# Mutating a helical minibinder against the β-sheet of Hfq

A phenylalanine, set between a glycine and an aspartate on a β-strand, marks this site on Hfq, an RNA-binding protein from Paraburkholderia. The neighbouring strands add leucines, valines and a glutamate. Nothing was tested at the bench, so all structures and binding outcomes here came from computation.

Target sequence: MTARPSVQDDFLQALVKDKTTVNVFLVNGIRLSGQLAGFDPFVVLLESGSTVQLIFKHAISTVVPVNGMGPTRAPTDAPVSPDKPNQQRTRVR

Starting binder, 93 residues: SLSRAERLRARFLRVYRRARRELEKSKLKNKAEVRDFIETEYIKFIGIAGFLERVEKGEVEDVSPRIIRKLYRKLEDYIEDMKEALDLVKRNQ

Predicted starting complex, target first:
């Protein structure tokens, strides 16, 4: 299979997991907004307010996160205070 | 035996087929609008039922029980919508 279906699944999975708000642009020019609530090989579920709607993947032009691309950067370089003997008392960053 | 989504699909299809048949026999002036409604509800039903059948088979990850409950409720609502369409068409034979 092409790599495109696999990359699309990873992207959608991250959005569902992080509950990221997205804009879904349909091939007919309509824009829908909400949180991804699930997907399978054929459909995407979009939740907006108290409603959930199903969108067939073939009708989607693109899915764009409102606040940027999926997960933000991971914390990788926070400073860490060394411990004194003991005690926990220092904060860890 | 049939799963819950499969049983709901069987119930829906029975009403849908009857509603479509009665519509085409009818003399409604807005037949095209009613047909569009019936076929749109059919497409929405089938998409959600298919998704739920995959959930029931364990083929879908990261969908919450809350969303699953909403989807089953939507299937029930679509069945009721189709029954109402059938009643409308029958009253205007």
């Amino acid at each position: 299979m092409t790599a495109r279906p696999s990359v699309q699944d990873d992207f959608l999975q991250a959005l569902v997991k992080d509950k990221t708000t997205v804009n879904v642009f349909l091939v007919n020019g309509i824009r829908l907004s909400g949180q991804l609530a699930g997907f399978d090989p054929f459909v995407v579920l979009l939740e907006s307010g108290s409603t959930v709607q199903l969108i067939f993947k073939h009708a989607i032009s693109t899915v764009v996160p409102v606040n940027g691309m999926g997960p933000t950067r991971a914390p990788t370089d926070a400073p860490v205070s060394p411990d004194k003997p003991n005690q926990q008392r220092t904060r860890v960053r | 035996s049939l799963s819950r989504a499969e049983r709901l699909r069987a119930r829906f299809l029975r009403v849908y087929r009857r509603a479509r048949r009665e519509l085409e026999k009818s003399k409604l002036k807005n037949k095209a609008e009613v047909r569009d409604f019936i076929e749109t509800e059919y497409i929405k039903f089938i998409g959600i039922a298919g998704f739920l059948e995959r959930v029931e088979k364990g083929e879908v990850e990261d969908v919450s029980p809350r969303i699953i409950r909403k989807l089953y409720r939507k299937l029930e609502d679509y069945i009721e919508d189709m029954k109402e369409a059938l009643d409308l068409v029958k009253r205007n034979q």

Each design was compared with its parent, the best design up to that point, and its mutations were kept only if it replaced that parent. Mutations always refer to the binder, and target residues are marked as Hfq's.

## Helices 2 and 3 against the strands

The first design combined K44->Q in helix 2 with K74->L in helix 3. K44 had no steady partner, while K74 lay against Hfq V52 and hydrogen-bonded to its backbone. The result was a better predicted binder and became the parent. The pose shifted, Q44 formed a hydrogen bond to the backbone of Hfq L54, and L74 only grazed Hfq V52. A glutamine amide suits a strand's available backbone groups, so the new bond may have helped, though the two mutations were not separated.

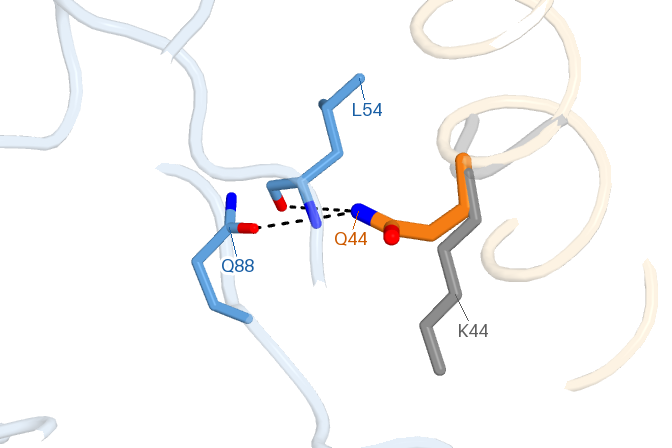
K44->Q near Hfq L54 and Q88, with the old binder laid onto the new pose; the old side chain is gray, the new one orange and the target's residues blue. These views use one predicted model apiece and draw its polar contacts as dashes; only those that persist from model to model count as bonds in the text.

Next came F51->R and D81->N. F51, in helix 2, rested on Hfq F39, D40, V43 and L45, and D81, in helix 3, formed a salt bridge with Hfq R91. This was a far poorer predicted binder, which the model could not place with confidence. Putting a charge on a largely hydrophobic patch was a likely cause, although asparagine also removed the charge needed for the salt bridge.

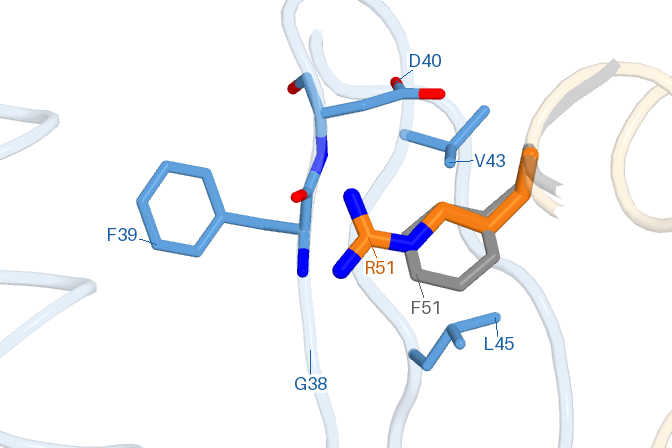
F51->R laid onto the parent's pose, beside Hfq F39, D40, V43 and L45.

E41->Q in helix 2 and D77->E in helix 3 changed residues with no lasting target contact. The design was about as good a predicted binder as its parent, which stayed in place. Q41 still had no partner, while the longer E77 reached Hfq R89. That salt bridge to the target's polar C-terminal tail apparently added little.

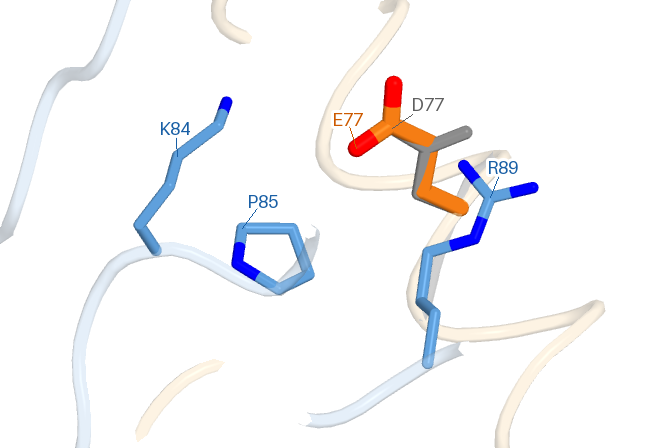
D77->E near Hfq K84, P85 and R89, with the old binder laid onto the new pose.

## The loop and the rim of the site

I43->T altered a helix 2 residue that sat against Hfq F56. With it came D62->E, in the loop, where the aspartate hydrogen-bonded to Hfq Q13 and leaned on Hfq K17. Predicted binding was essentially unchanged, and neither mutation was kept. T43 still met Hfq F56, perhaps because threonine retains isoleucine's branched shape and a methyl group. E62 lay against Hfq Q13 and V16 without the hydrogen bond.

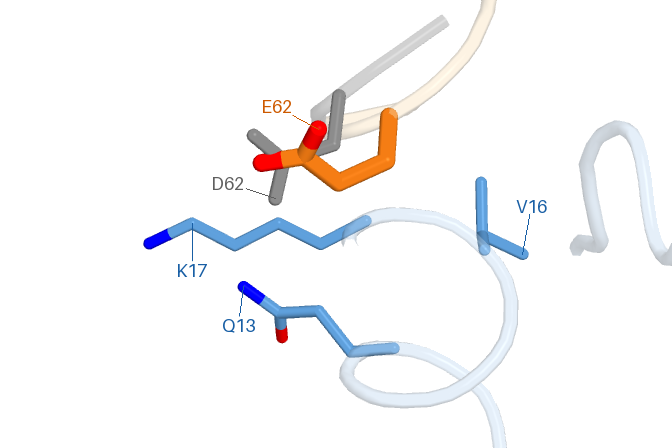
D62->E beside Hfq Q13, V16 and K17.

I43->K changed the same neighbour of Hfq F56, this time with R54->K. The binder's R54, in helix 2, touched Hfq D40 and F42 and formed a salt bridge with that aspartate. The pair gave a poorer predicted binder. K43 hardly reached Hfq F56, and D62 lost its contact with Hfq K17. K54 kept the salt bridge but touched Hfq P41 in place of F42. Both lysines thus gave up packing against an aromatic ring, which may explain the decline.

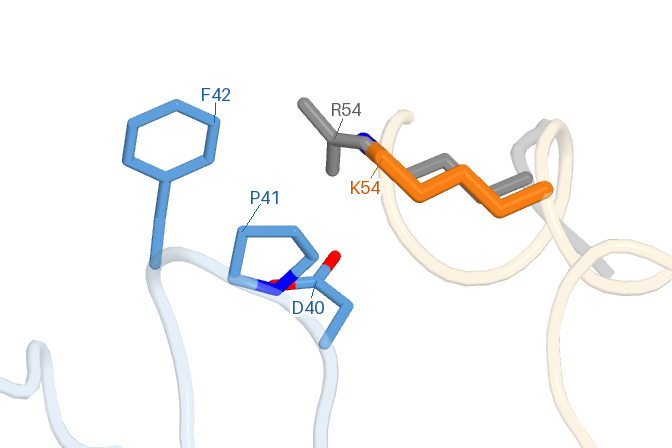
R54->K beside Hfq D40, P41 and F42.

E61->V in the loop was paired with L74->S. The old residues only brushed Hfq Q13 and V52, respectively. This design was a much poorer predicted binder. V61 still skimmed Hfq Q13, S74 lay just within reach of Hfq R89 and R91, and D62 again came away from Hfq K17. Such small contact changes did not explain the size of the loss. Serine favours a helix less than leucine does, so the binder's own structure may have been involved.

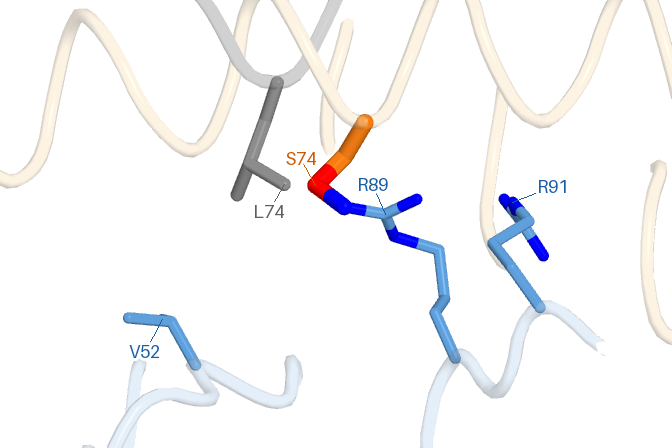
L74->S with Hfq V52, R89 and R91.

## The Hfq L45 patch and its polar surroundings

F51->Q replaced the ring lying across Hfq F39, D40, V43 and L45, while L74->F enlarged a residue at the fringe of Hfq V52. The outcome was a far poorer predicted binder with no reliable pose. Glutamine is uncharged but cannot supply a broad nonpolar face. Extra bulk at 74 evidently did not compensate, and may have done harm of its own.

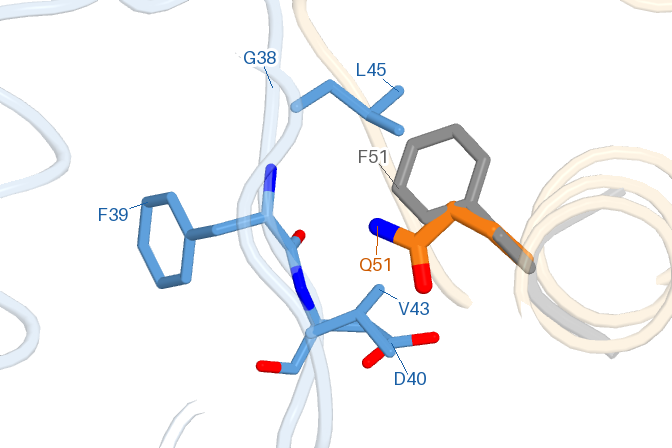
F51->Q laid onto the parent's pose, beside Hfq F39, D40, V43 and L45.

L71->F changed the helix 3 leucine nestled against Hfq L45, and D81->H changed the partner of Hfq R91. Together they made a much poorer predicted binder, whose placement was uncertain. A rigid ring may not have fitted where leucine did, but the loss of the acid could also have mattered.

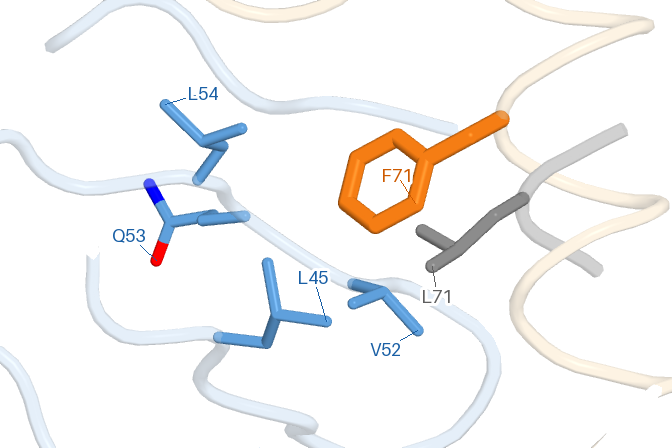
L71->F near Hfq L45, V52, Q53 and L54.

F51->D and D81->Y returned to the ring on the Hfq F39 patch and the acid paired with Hfq R91. This too was a far poorer predicted binder, without a dependable pose. Aspartate would put a negative charge against nonpolar side chains and close to Hfq D40. With arginine, glutamine and aspartate all faring badly, position 51 seemed to need hydrophobic bulk, though it was never mutated alone.

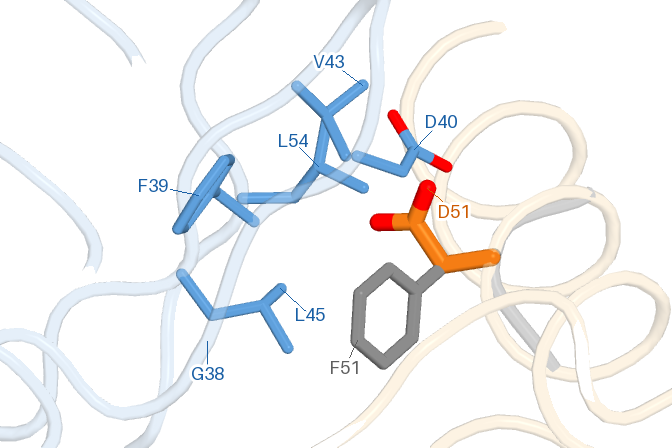
F51->D laid onto the parent's pose, beside Hfq F39, D40, V43 and L45.

R54->L and D81->E changed two salt-bridging residues, the partners of Hfq D40 and R91. The design came out a far poorer predicted binder, and no trustworthy pose emerged. Glutamate preserved the charge at 81, whereas leucine could not pair with Hfq D40, making position 54 the more obvious suspect. Still, every design that replaced D81 fared very badly, so its exact length may have counted too.

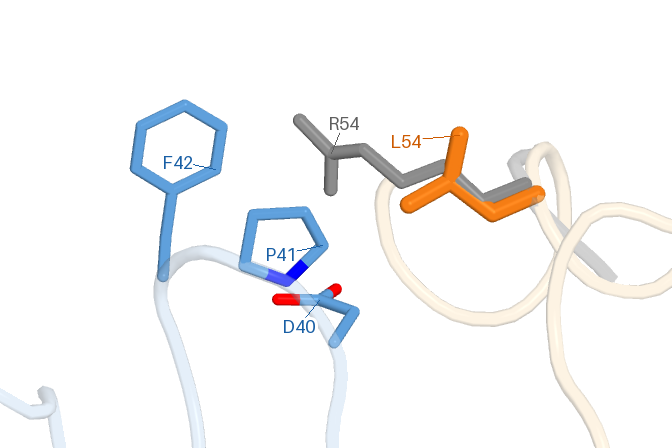
R54->L beside Hfq D40, P41 and F42.

Q44->A removed the amide bonded to the backbone of Hfq L54, and K83->E reversed a helix 3 charge that had no steady partner. This was a poorer predicted binder. Neither new residue held a target contact. The missing hydrogen bond was the simplest explanation, although the charge reversal could have acted at a distance.

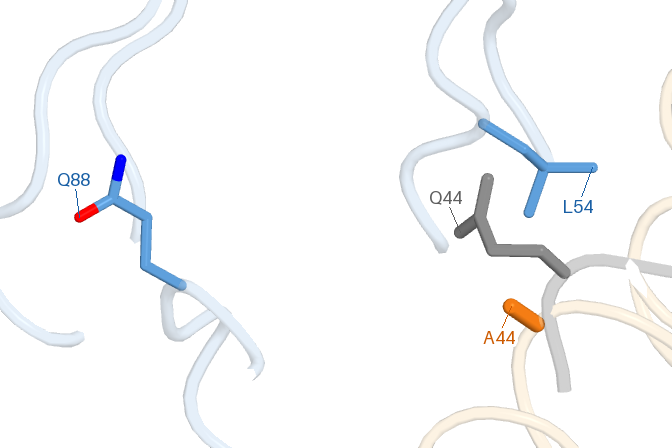
Q44->A near Hfq L54 and Q88.

E61->D shortened the loop residue that brushed Hfq Q13, and L71->F again replaced the leucine on Hfq L45. The combination was a far poorer predicted binder that could not be docked convincingly. L71->F had now given this outcome with two different companions, which suggested that the space beside Hfq L45 suited leucine better than a ring.

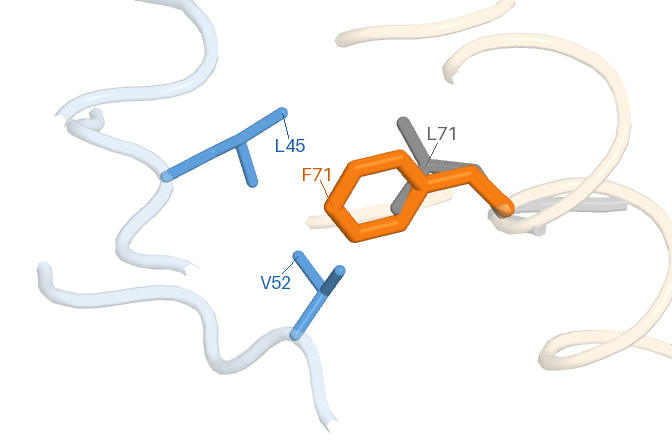
L71->F laid onto the parent's pose, beside Hfq L45 and V52.

## Around Hfq F39, A37 and E47

I48->T changed a helix 2 residue resting on Hfq L54, while D62->N neutralised the loop aspartate that contacted Hfq Q13 and K17. This design was a better predicted binder and took over as the parent. T48 kept only slight contact with Hfq L54. N62 moved to Hfq F39, lying against it and hydrogen-bonding to its backbone. Unlike aspartate, asparagine can donate a hydrogen bond, and it carries no charge to repel nearby Hfq D40. That made it the likelier contributor, though neither mutation was tried alone.

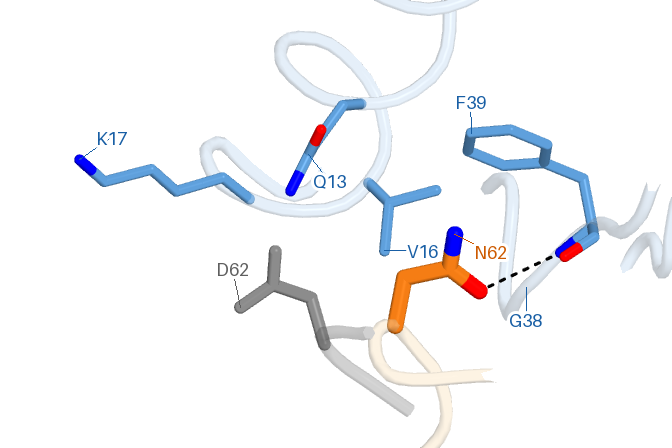
D62->N among Hfq Q13, V16, K17, G38 and F39.

Q44->A was then combined with N62->F. In the new parent, Q44 only grazed Hfq L54 and F56, while N62 held on to Hfq F39. The result was a poorer predicted binder. The pose shifted and A44 had no steady contact. F62 lay against Hfq Q13 and F39, bonding to the latter through its own backbone. A larger ring apparently did not make up for losing the two side-chain amides.

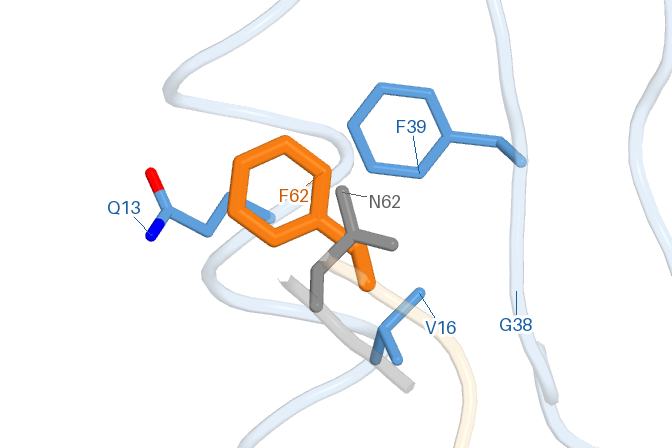
N62->F beside Hfq Q13, V16, G38 and F39.

I67->L reshaped the helix 3 residue sitting on Hfq A37, and D77->N changed one with no regular partner. The pair produced a poorer predicted binder. L67 touched both Hfq A37 and V52, and N77 remained free, but the binder's K70 lost its hydrogen bond to the backbone of Hfq S50. Leucine's different branching may have nudged the helix, trading that bond for extra packing.

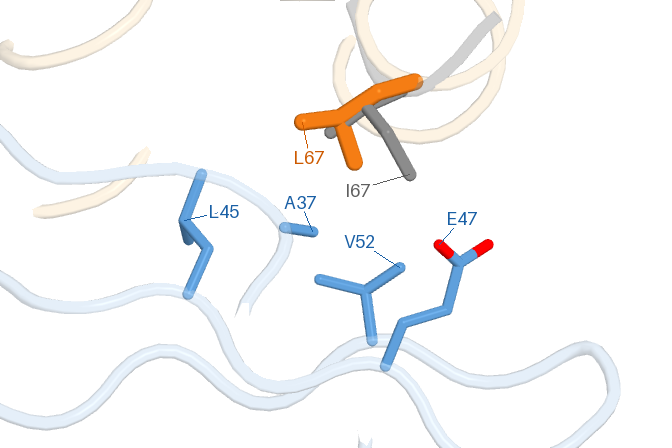
I67->L among Hfq A37, L45, E47 and V52.

R66->K changed a helix 3 residue salt-bridged to Hfq E47, and L74->V shortened the leucine at the edge of Hfq V52. This was a much poorer predicted binder. K66 kept the salt bridge and V74 lightly touched Hfq T51 and V52, so the contacts offered little explanation. Lysine makes fewer hydrogen bonds than arginine, and valine, like serine, favours a helix less than leucine. Either could have contributed.

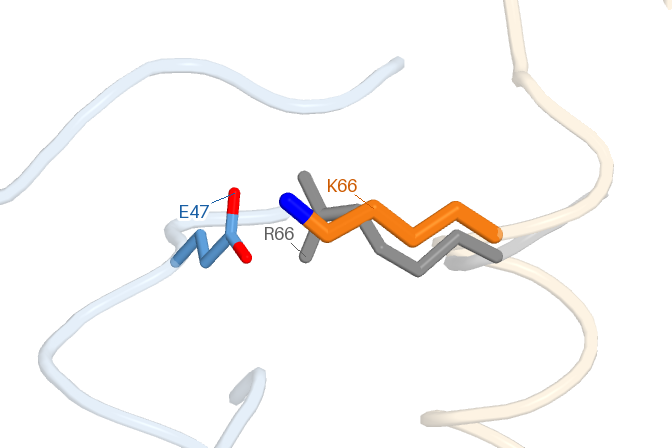
R66->K beside Hfq E47.

## The whole interface

The best design carried K44->Q, I48->T, D62->N and K74->L. It was a far better predicted binder than the starting sequence, and its interface was modelled with confidence.

Final sequence: SLSRAERLRARFLRVYRRARRELEKSKLKNKAEVRDFIETEYIQFIGTAGFLERVEKGEVENVSPRIIRKLYRLLEDYIEDMKEALDLVKRNQ

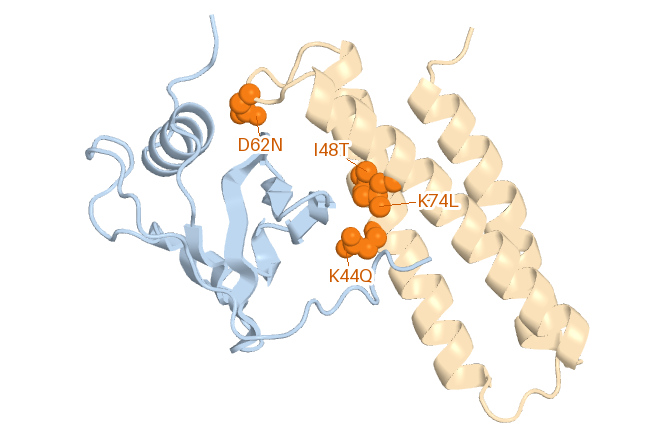
The final complex, with Hfq in pale blue, the binder in pale orange and the side chains that differ from the start as orange spheres.

The predictions favoured a closely fitted hydrophobic centre: the binder's F51 across Hfq F39, D40, V43 and L45, its L71 on Hfq L45, and its I67 on Hfq A37. At the rim, either isoleucine or threonine at 43 could meet Hfq F56. They also favoured positive charges facing the target's acids, with R54 at Hfq D40 and with R66 and K70 at Hfq E47. Neutral amides suited the strand backbones, with N62 bonding to Hfq F39 and Q44 lying near Hfq L54. Leucine at 74 and aspartate at 81 looked worth keeping, although neither was among the final design's main contacts.

Because mutations came in pairs, each warning remains an inference. The predictions argued against polar or charged residues at 51, a ring at 71, alanine at 44, and lysine or leucine in place of the interface arginines. An added contact was not enough by itself, since neither a new salt bridge to the tail nor extra packing on Hfq V52 came with a better predicted binder.